# Fitting a minibinder to a Desulfovibrionales response regulator

The target is a response regulator from Desulfovibrionales, or possibly one domain of it: MIIKDNLLNKDNIAVLLVDDEEALLTSLQRRLQLRGFNVFVANRGEEALGLAREENIDVAVLDVKMPGMDGRELLLALKQEHPDMQIIIQTGHGTFDPGDPEIADKIFSCLAKPCDFSLLKQTIVNAYTNKSSSSSSGSFES

The starting binder is a helical miniprotein of 63 residues: SIRRYQEIYRRAKRRGNKNYMMFIYRYLRRNRGKFDKKGLKQLLKEIKRTLKALEEEDEDEED

The two are predicted to dock like this:
Amino acid sequence: MIIKDNLLNKDNIAVLLVDDEEALLTSLQRRLQLRGFNVFVANRGEEALGLAREENIDVAVLDVKMPGMDGRELLLALKQEHPDMQIIIQTGHGTFDPGDPEIADKIFSCLAKPCDFSLLKQTIVNAYTNKSSSSSSGSFES
Amino acid sequence: SIRRYQEIYRRAKRRGNKNYMMFIYRYLRRNRGKFDKKGLKQLLKEIKRTLKALEEEDEDEED
């Protein structure tokens, strides 16, 4: 039996969207919120880092091209501070190298812009599921 | 080297991450000049075959 899509267990999934395109952020935030996600948005890397420190973010969707801090720099900072956070890269250009040895093991997925919303939503859910698996295996902090 | 991309592709495949496999495929095609021609051709062929097989499974489920 299908519950309304904004009432599923994923209404507790905290998603951080980072992109300098304000119209895209507003559109994605609204659509994800209707599906029950806790959505935080930032249009600069420093804002994104601040949100990640204040909120328990499960999944971050990052654009690699932003003013100030580039998306690669942001990715490395987020994973250093929040090792369990799952990172999805969203990019409109082929300059992002998924095989970069510093980042290849730190991202869950890369998606090309424009990205179908259904695909983005599914990728976020899959990343969250992967976080749960990684958490059970990654309790070295004790 | 093409080996790291093979490893990333295989991880995406184990996770069922079709869209990441597609992203890797497109990246490799755009950057052909960075890689050995034979190794690149083999990896692209393998990825394309996997993506096609996944597409055919979806079609079979829809009948």

The site combines a target loop containing Phe96, Asp97 and Pro98, a helical patch at Ala104 and Asp105, and a strand just after Phe108. The binder's first helix reaches the loop and the patch, its second lies across the loop and the strand, and Asn17 in the turn between them hydrogen bonds to Ser109 and the Phe108 backbone. Throughout, residues numbered up to 63 are the binder's, and higher numbers are the target's.

All structures here are computed models, and the binding outcomes are predictions drawn from them. Each design builds on the current lead, initially the starting sequence.

## The first helix and the turn

The first design carries p.Ile8Tyr, p.Arg11His and p.Asn17Val, and its predicted affinity is sharply decreased. In the lead, Ile8 rests on Ala104, and Arg11 bonds to that residue's backbone and forms a salt bridge with Asp105. Histidine is shorter than arginine and mostly neutral, while valine lacks the bonding amide of Asn17. Either could matter, but the variant has no reliable pose to inspect.

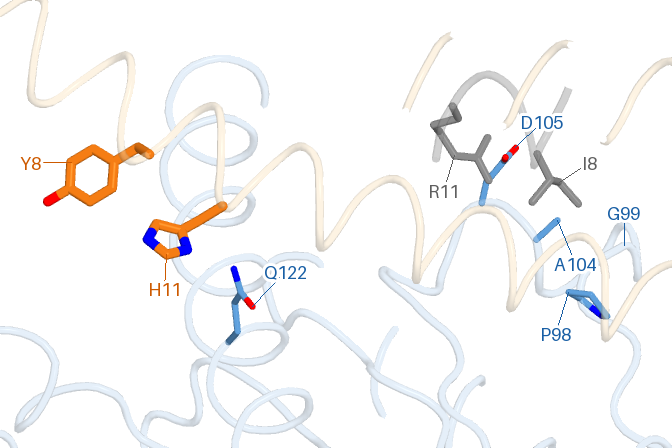
The p.Ile8Tyr and p.Arg11His mutations are overlaid on the earlier pose near Ala104 and Asp105, with old side chains gray, new ones orange and target residues blue. Only one of the repeated predictions is pictured each time, with dashes for its possible hydrogen bonds; the discussion ignores those that don't recur across predictions.

For p.Arg4His, p.Tyr5Asp and p.Asn19Val, the prediction is a large loss of affinity. The lead's Arg4 lies against Gly99 and Pro101, Tyr5 hydrogen bonds to Asp97, and Asn19 touches Leu119. The variant cannot be placed confidently, though repulsion between Asp5 and the target's Asp97 is a plausible problem.

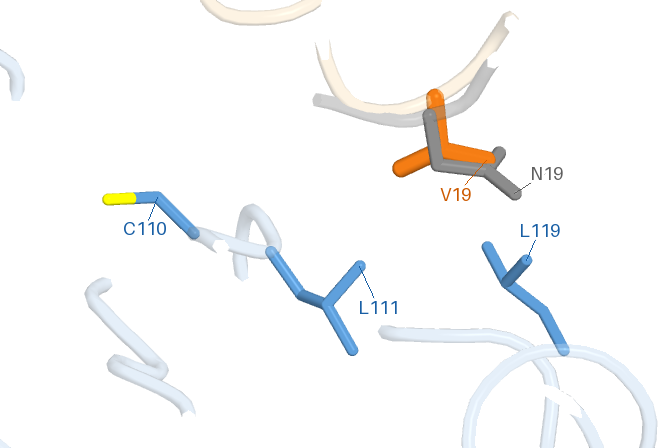
The p.Asn19Val mutation is overlaid on the earlier pose near target Leu111 and Leu119.

## The aromatic face around target Pro98

Combining p.Tyr5His, p.Phe23Tyr and p.Tyr27Trp produces tighter predicted binding. His5 preserves the bond to Asp97. Tyr23 stays against Thr91, Pro98 and Cys110, and its added hydroxyl allows a hydrogen bond to the Phe96 backbone. Trp27 trades a bond to Asp97 for one to that same backbone and reaches Gly94, while Ile24 now meets Pro98.

Rings that cover a loop while satisfying its polar backbone seem well suited here, although no mutation can take sole credit. This becomes the current lead.

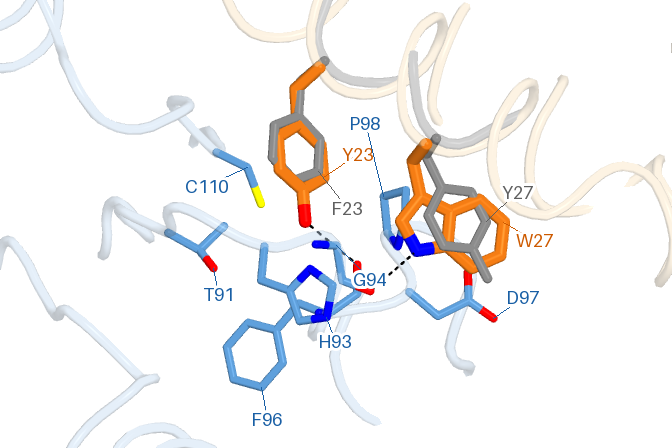
The p.Phe23Tyr and p.Tyr27Trp mutations appear with target Gly94, Phe96 and Pro98.

The affinity of the p.Arg15Ile, p.Asn19Trp and p.Tyr20Met design is estimated to be far below the lead's. Before the change, Arg15 leans on Phe108, Asn19 touches Leu111 and Leu119, and Tyr20 spans Pro98 and the strand. No dependable pose emerges, so crowding at 19 and the missing ring at 20 are only possible explanations.

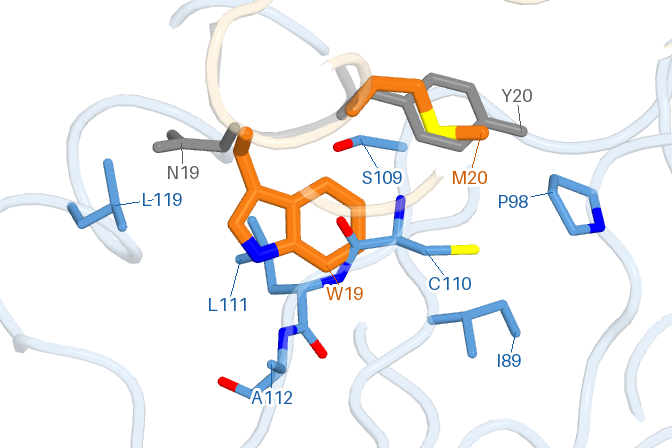
The p.Asn19Trp and p.Tyr20Met mutations are overlaid on the earlier pose near target Pro98, Cys110 and Leu119.

When you introduce p.Asn17Gln and p.Tyr20Phe, predicted affinity rises. Gln17 gives up the bond to Ser109 but keeps the one to the Phe108 backbone and settles against that residue. Phe20 still covers Pro98, Ser109 and Cys110, suggesting that the hydroxyl is dispensable. Arg11 also gains a bond to the Ile107 backbone. Both mutations carry forward.

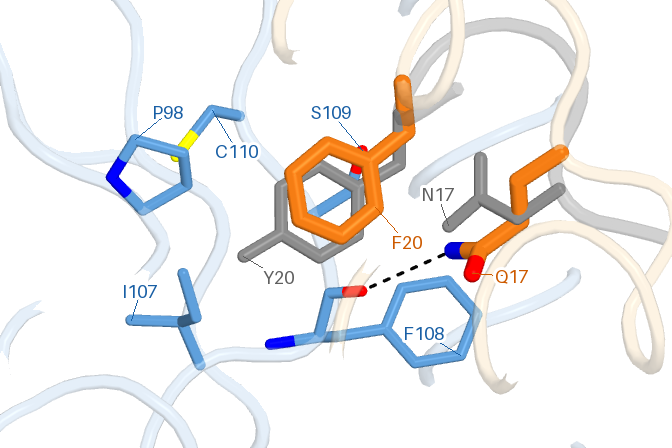
The p.Tyr20Phe and p.Asn17Gln mutations appear with target Pro98, Phe108 and Ser109.

With p.His5Asn, p.Arg11Glu and p.Phe20Leu, modelled affinity is greatly decreased. The design has no trustworthy pose. Glutamate cannot donate the hydrogen bonds that Arg11 offers the Ala104 and Ile107 backbones, and it would sit near acidic Asp105. Losing His5 beside Asp97, or the flat Phe20 ring against Pro98, may also hurt.

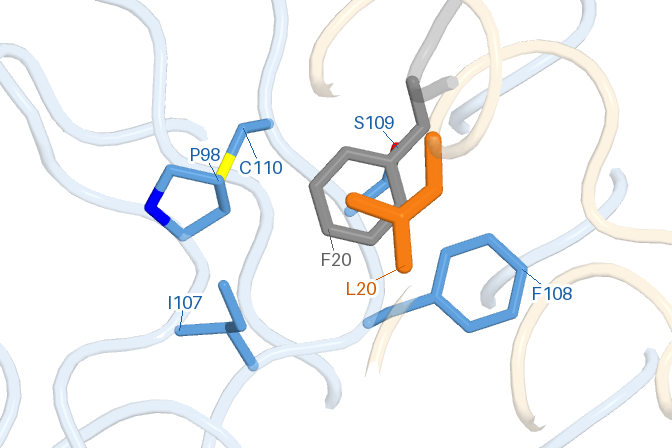
The p.Phe20Leu mutation is shown with target Pro98, Ser109 and Cys110.

## The turn and the second helix

For p.Arg15Lys, p.Gln17Met and p.Arg30Tyr, the computed outcome is a steep loss of affinity. In the lead, Arg15 and Gln17 both touch Phe108, bonding to Asn130 and the Phe108 backbone respectively, while Arg30 only grazes His93 and Gly94. Disrupted polar contacts could be responsible, but the variant's placement is uncertain.

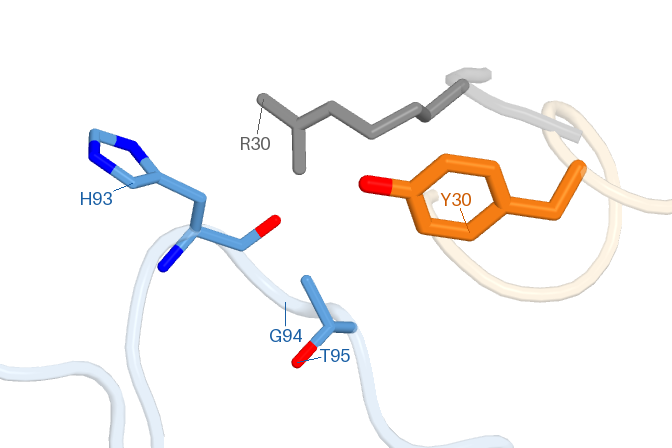
The p.Arg30Tyr mutation is overlaid on the earlier pose near target His93, Gly94 and Thr95.

Pairing p.Asn19Ser with p.Lys37Arg produces roughly equivalent predicted binding. Ser19 touches Leu119 as asparagine does, and position 37, on the third helix, makes no lasting target contact with either side chain. Neither mutation is adopted from this design.

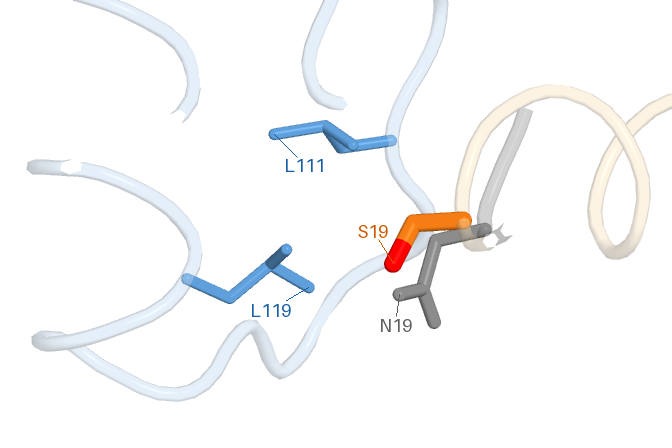
The p.Asn19Ser mutation appears beside target Leu111 and Leu119.

The p.His5Tyr, p.Gln17Ser and p.Trp27Gln design has an estimated affinity much lower than the lead's. It yields no convincing pose, leaving the bonds from position 5 to Asp97 and from 17 to Phe108 in doubt. Tyrosine at 5 already reaches Asp97 in the starting binder, so losing the broad Trp27 ring over Phe96, Asp97 and Pro98 seems a likelier cause.

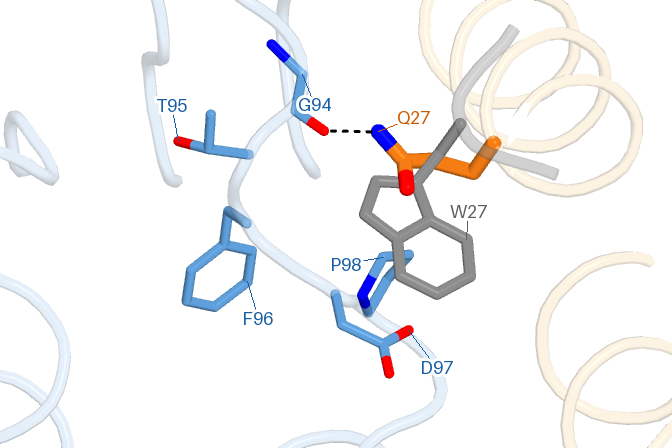
The p.Trp27Gln mutation is shown with target Phe96, Asp97 and Pro98.

Put p.Ile8Ala, p.Gln17Ser and p.Asn19Ser into the binder, and predicted affinity climbs. Ala8 gives up the Ala104 contact and just brushes Pro98. Ser17 retains the Phe108 backbone bond, while Ser19 leaves Leu119 to hydrogen bond with Ser109 and Thr123. Elsewhere, His5 meets Pro98, Arg11 touches Asp105, and Arg15 bonds to the Asp105 backbone, although Arg11 loses its Ile107 bond and Tyr23 its Leu111 contact.

Both serines appear in earlier designs that bring no gain, so the smaller side chains may work together to reseat the binder. All three join the current lead.

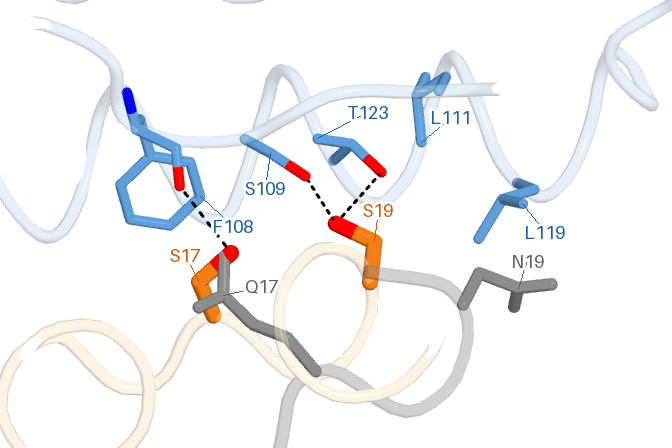
The p.Asn19Ser and p.Gln17Ser mutations appear with target Phe108, Ser109 and Thr123.

## Around target Asp105 and Phe108

With p.Arg15Tyr, p.Gly16Lys and p.Trp27Phe, expected affinity is sharply decreased. Tyr15 still touches Phe108 but lacks arginine's bonds to the Asp105 and Ile107 backbones. Phe27 likewise covers the loop but has no ring NH to bond with the Gly94 and Phe96 backbones. Lys16 finds no steady partner, and Ser17 loses its Phe108 bond. Packing alone appears insufficient.

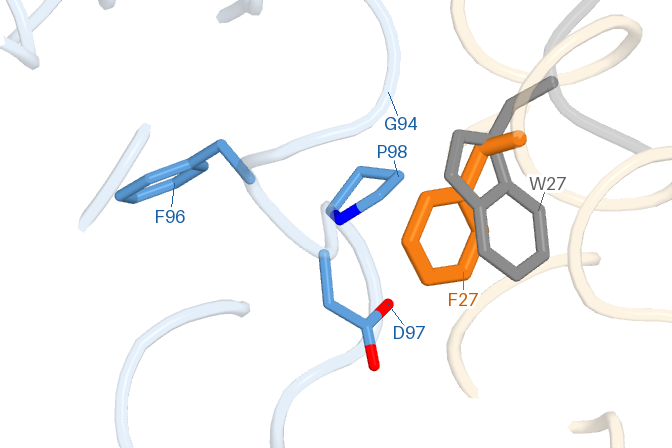
The p.Trp27Phe mutation is shown with target Gly94, Phe96, Asp97 and Pro98.

For p.Ser17Asp and p.Arg30Tyr, the prediction is a loss of affinity. Asp17 bonds to Ser109 instead of the Phe108 backbone, Arg15 shifts from the Asp105 and Ile107 backbones to that of Phe108, and Arg11 leaves Asp105. New packing, by Tyr30 against His93 and Tyr23 against Leu111 and Ala112, apparently fails to compensate.

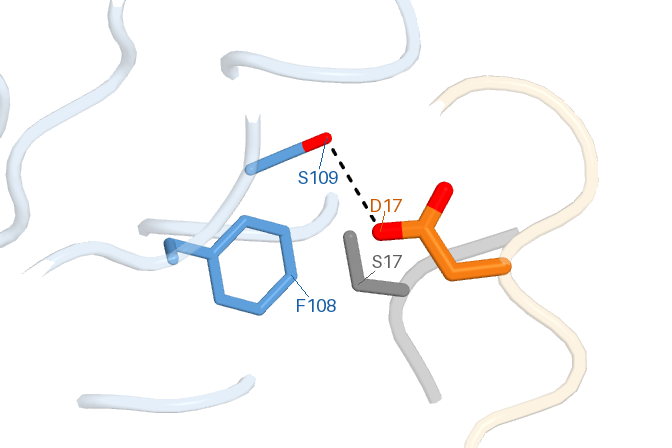
The p.Ser17Asp mutation appears beside target Phe108 and Ser109.

Together, p.Arg11Phe and p.Ser17Glu produce looser predicted binding. Phe11 loses hold of Asp105. Glu17 bonds to Ser109 and Asn126 but misses the Phe108 backbone, while Arg15 loses its backbone bonds and Ser19 its Ser109 bond. As with aspartate, a carboxylate here may gain partners at its neighbors' expense.

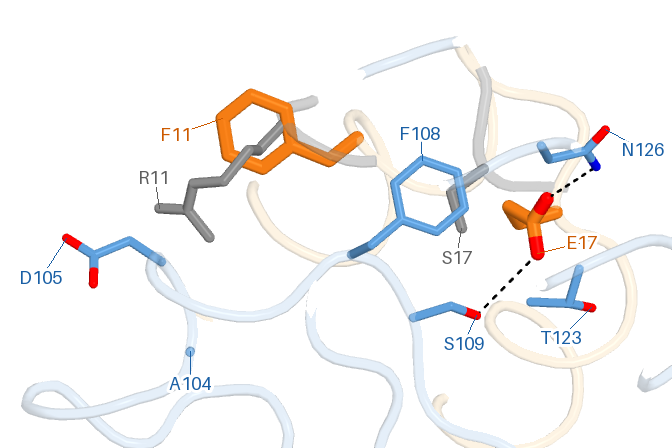
The p.Ser17Glu and p.Arg11Phe mutations appear with target Asp105, Ser109 and Asn126.

## Across the rim and center of the site

The affinity of the p.Arg4Tyr and p.Arg30Asn design is estimated to be far below the lead's. Local contacts do not explain this, since Tyr4 still meets Gly99 and Pro101 and position 30 remains marginal. Farther away, the bonds from Arg15 to Asp105 and Ser17 to Phe108 disappear, which may reflect a shift in seating.

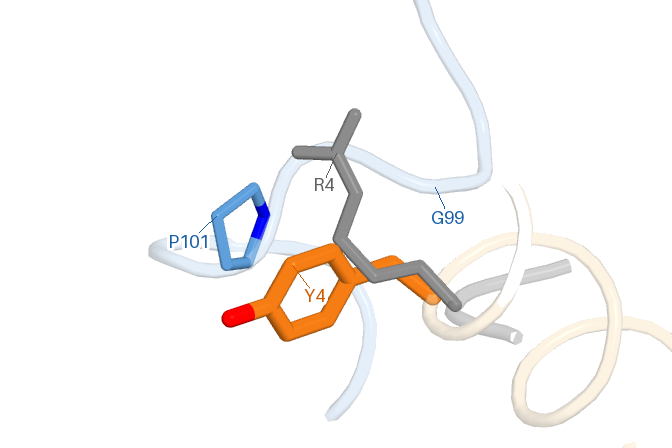
The p.Arg4Tyr mutation is shown with target Gly99 and Pro101.

When you add p.Ala8Gly, p.Tyr23Phe and p.Arg30Pro, predicted affinity falls steeply. No reliable pose results. Phenylalanine lacks the hydroxyl that links Tyr23 to the Phe96 backbone. Positions 8 and 30 scarcely reach the target in the lead, but glycine and proline could destabilize their helices.

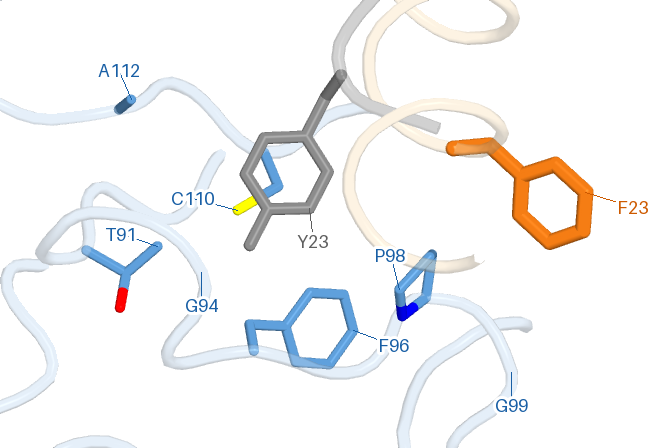
The p.Tyr23Phe mutation is overlaid on the earlier pose near target Thr91, Phe96 and Pro98.

With p.Arg11Ile, p.Ser17Thr and p.Met21Leu, computed affinity is greatly decreased. Ile11 still touches Asp105, and position 21 remains without a stable target contact. Thr17 touches Phe108 but loses the backbone bond, perhaps because its extra methyl group reorients the hydroxyl. Arg15 also loses its Asp105 bond, and Phe20 its contact with Phe96.

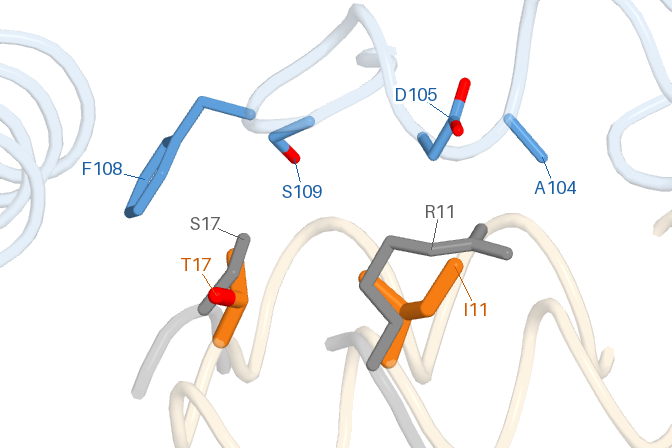
The p.Arg11Ile and p.Ser17Thr mutations appear with target Asp105 and Phe108.

## The whole interface

The best design, predicted to bind far better than the start, carries p.Tyr5His, p.Ile8Ala, p.Asn17Ser, p.Asn19Ser, p.Tyr20Phe, p.Phe23Tyr and p.Tyr27Trp: SIRRHQEAYRRAKRRGSKSFMMYIYRWLRRNRGKFDKKGLKQLLKEIKRTLKALEEEDEDEED

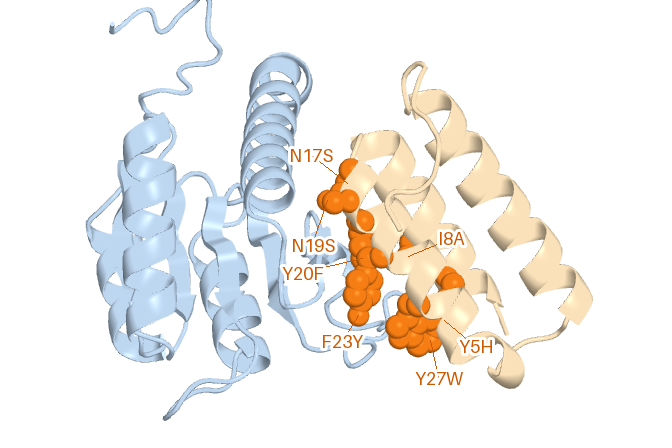
The final complex shows the target in pale blue and the binder in pale orange, with side chains changed from the start as orange spheres.

The predictions favor an aromatic face around target Pro98. Binder Phe20 and Ile24 supply nonpolar packing, while Tyr23 and Trp27 combine rings with hydrogen bond donors for the loop's backbone. Alongside them, His5 bonds to Asp97 and Arg4 covers Gly99 and Pro101.

Toward the strand, they favor small polar side chains: Ser17 for the Phe108 backbone, and Ser19 for Ser109 and Thr123, accompanied by a compact Ala8. They also favor keeping Arg11 beside Asp105 and Arg15 within reach of the Asp105 and Ile107 backbones.

Because mutations come in groups, the warnings are inferences. The models argue against acidic residues at 5, 11 or 17, removing the rings at 20 or 27, and putting glycine or proline in the helices. They also disfavor changes, even distant ones, that keep the packing but give up hydrogen bonds to the target's backbone.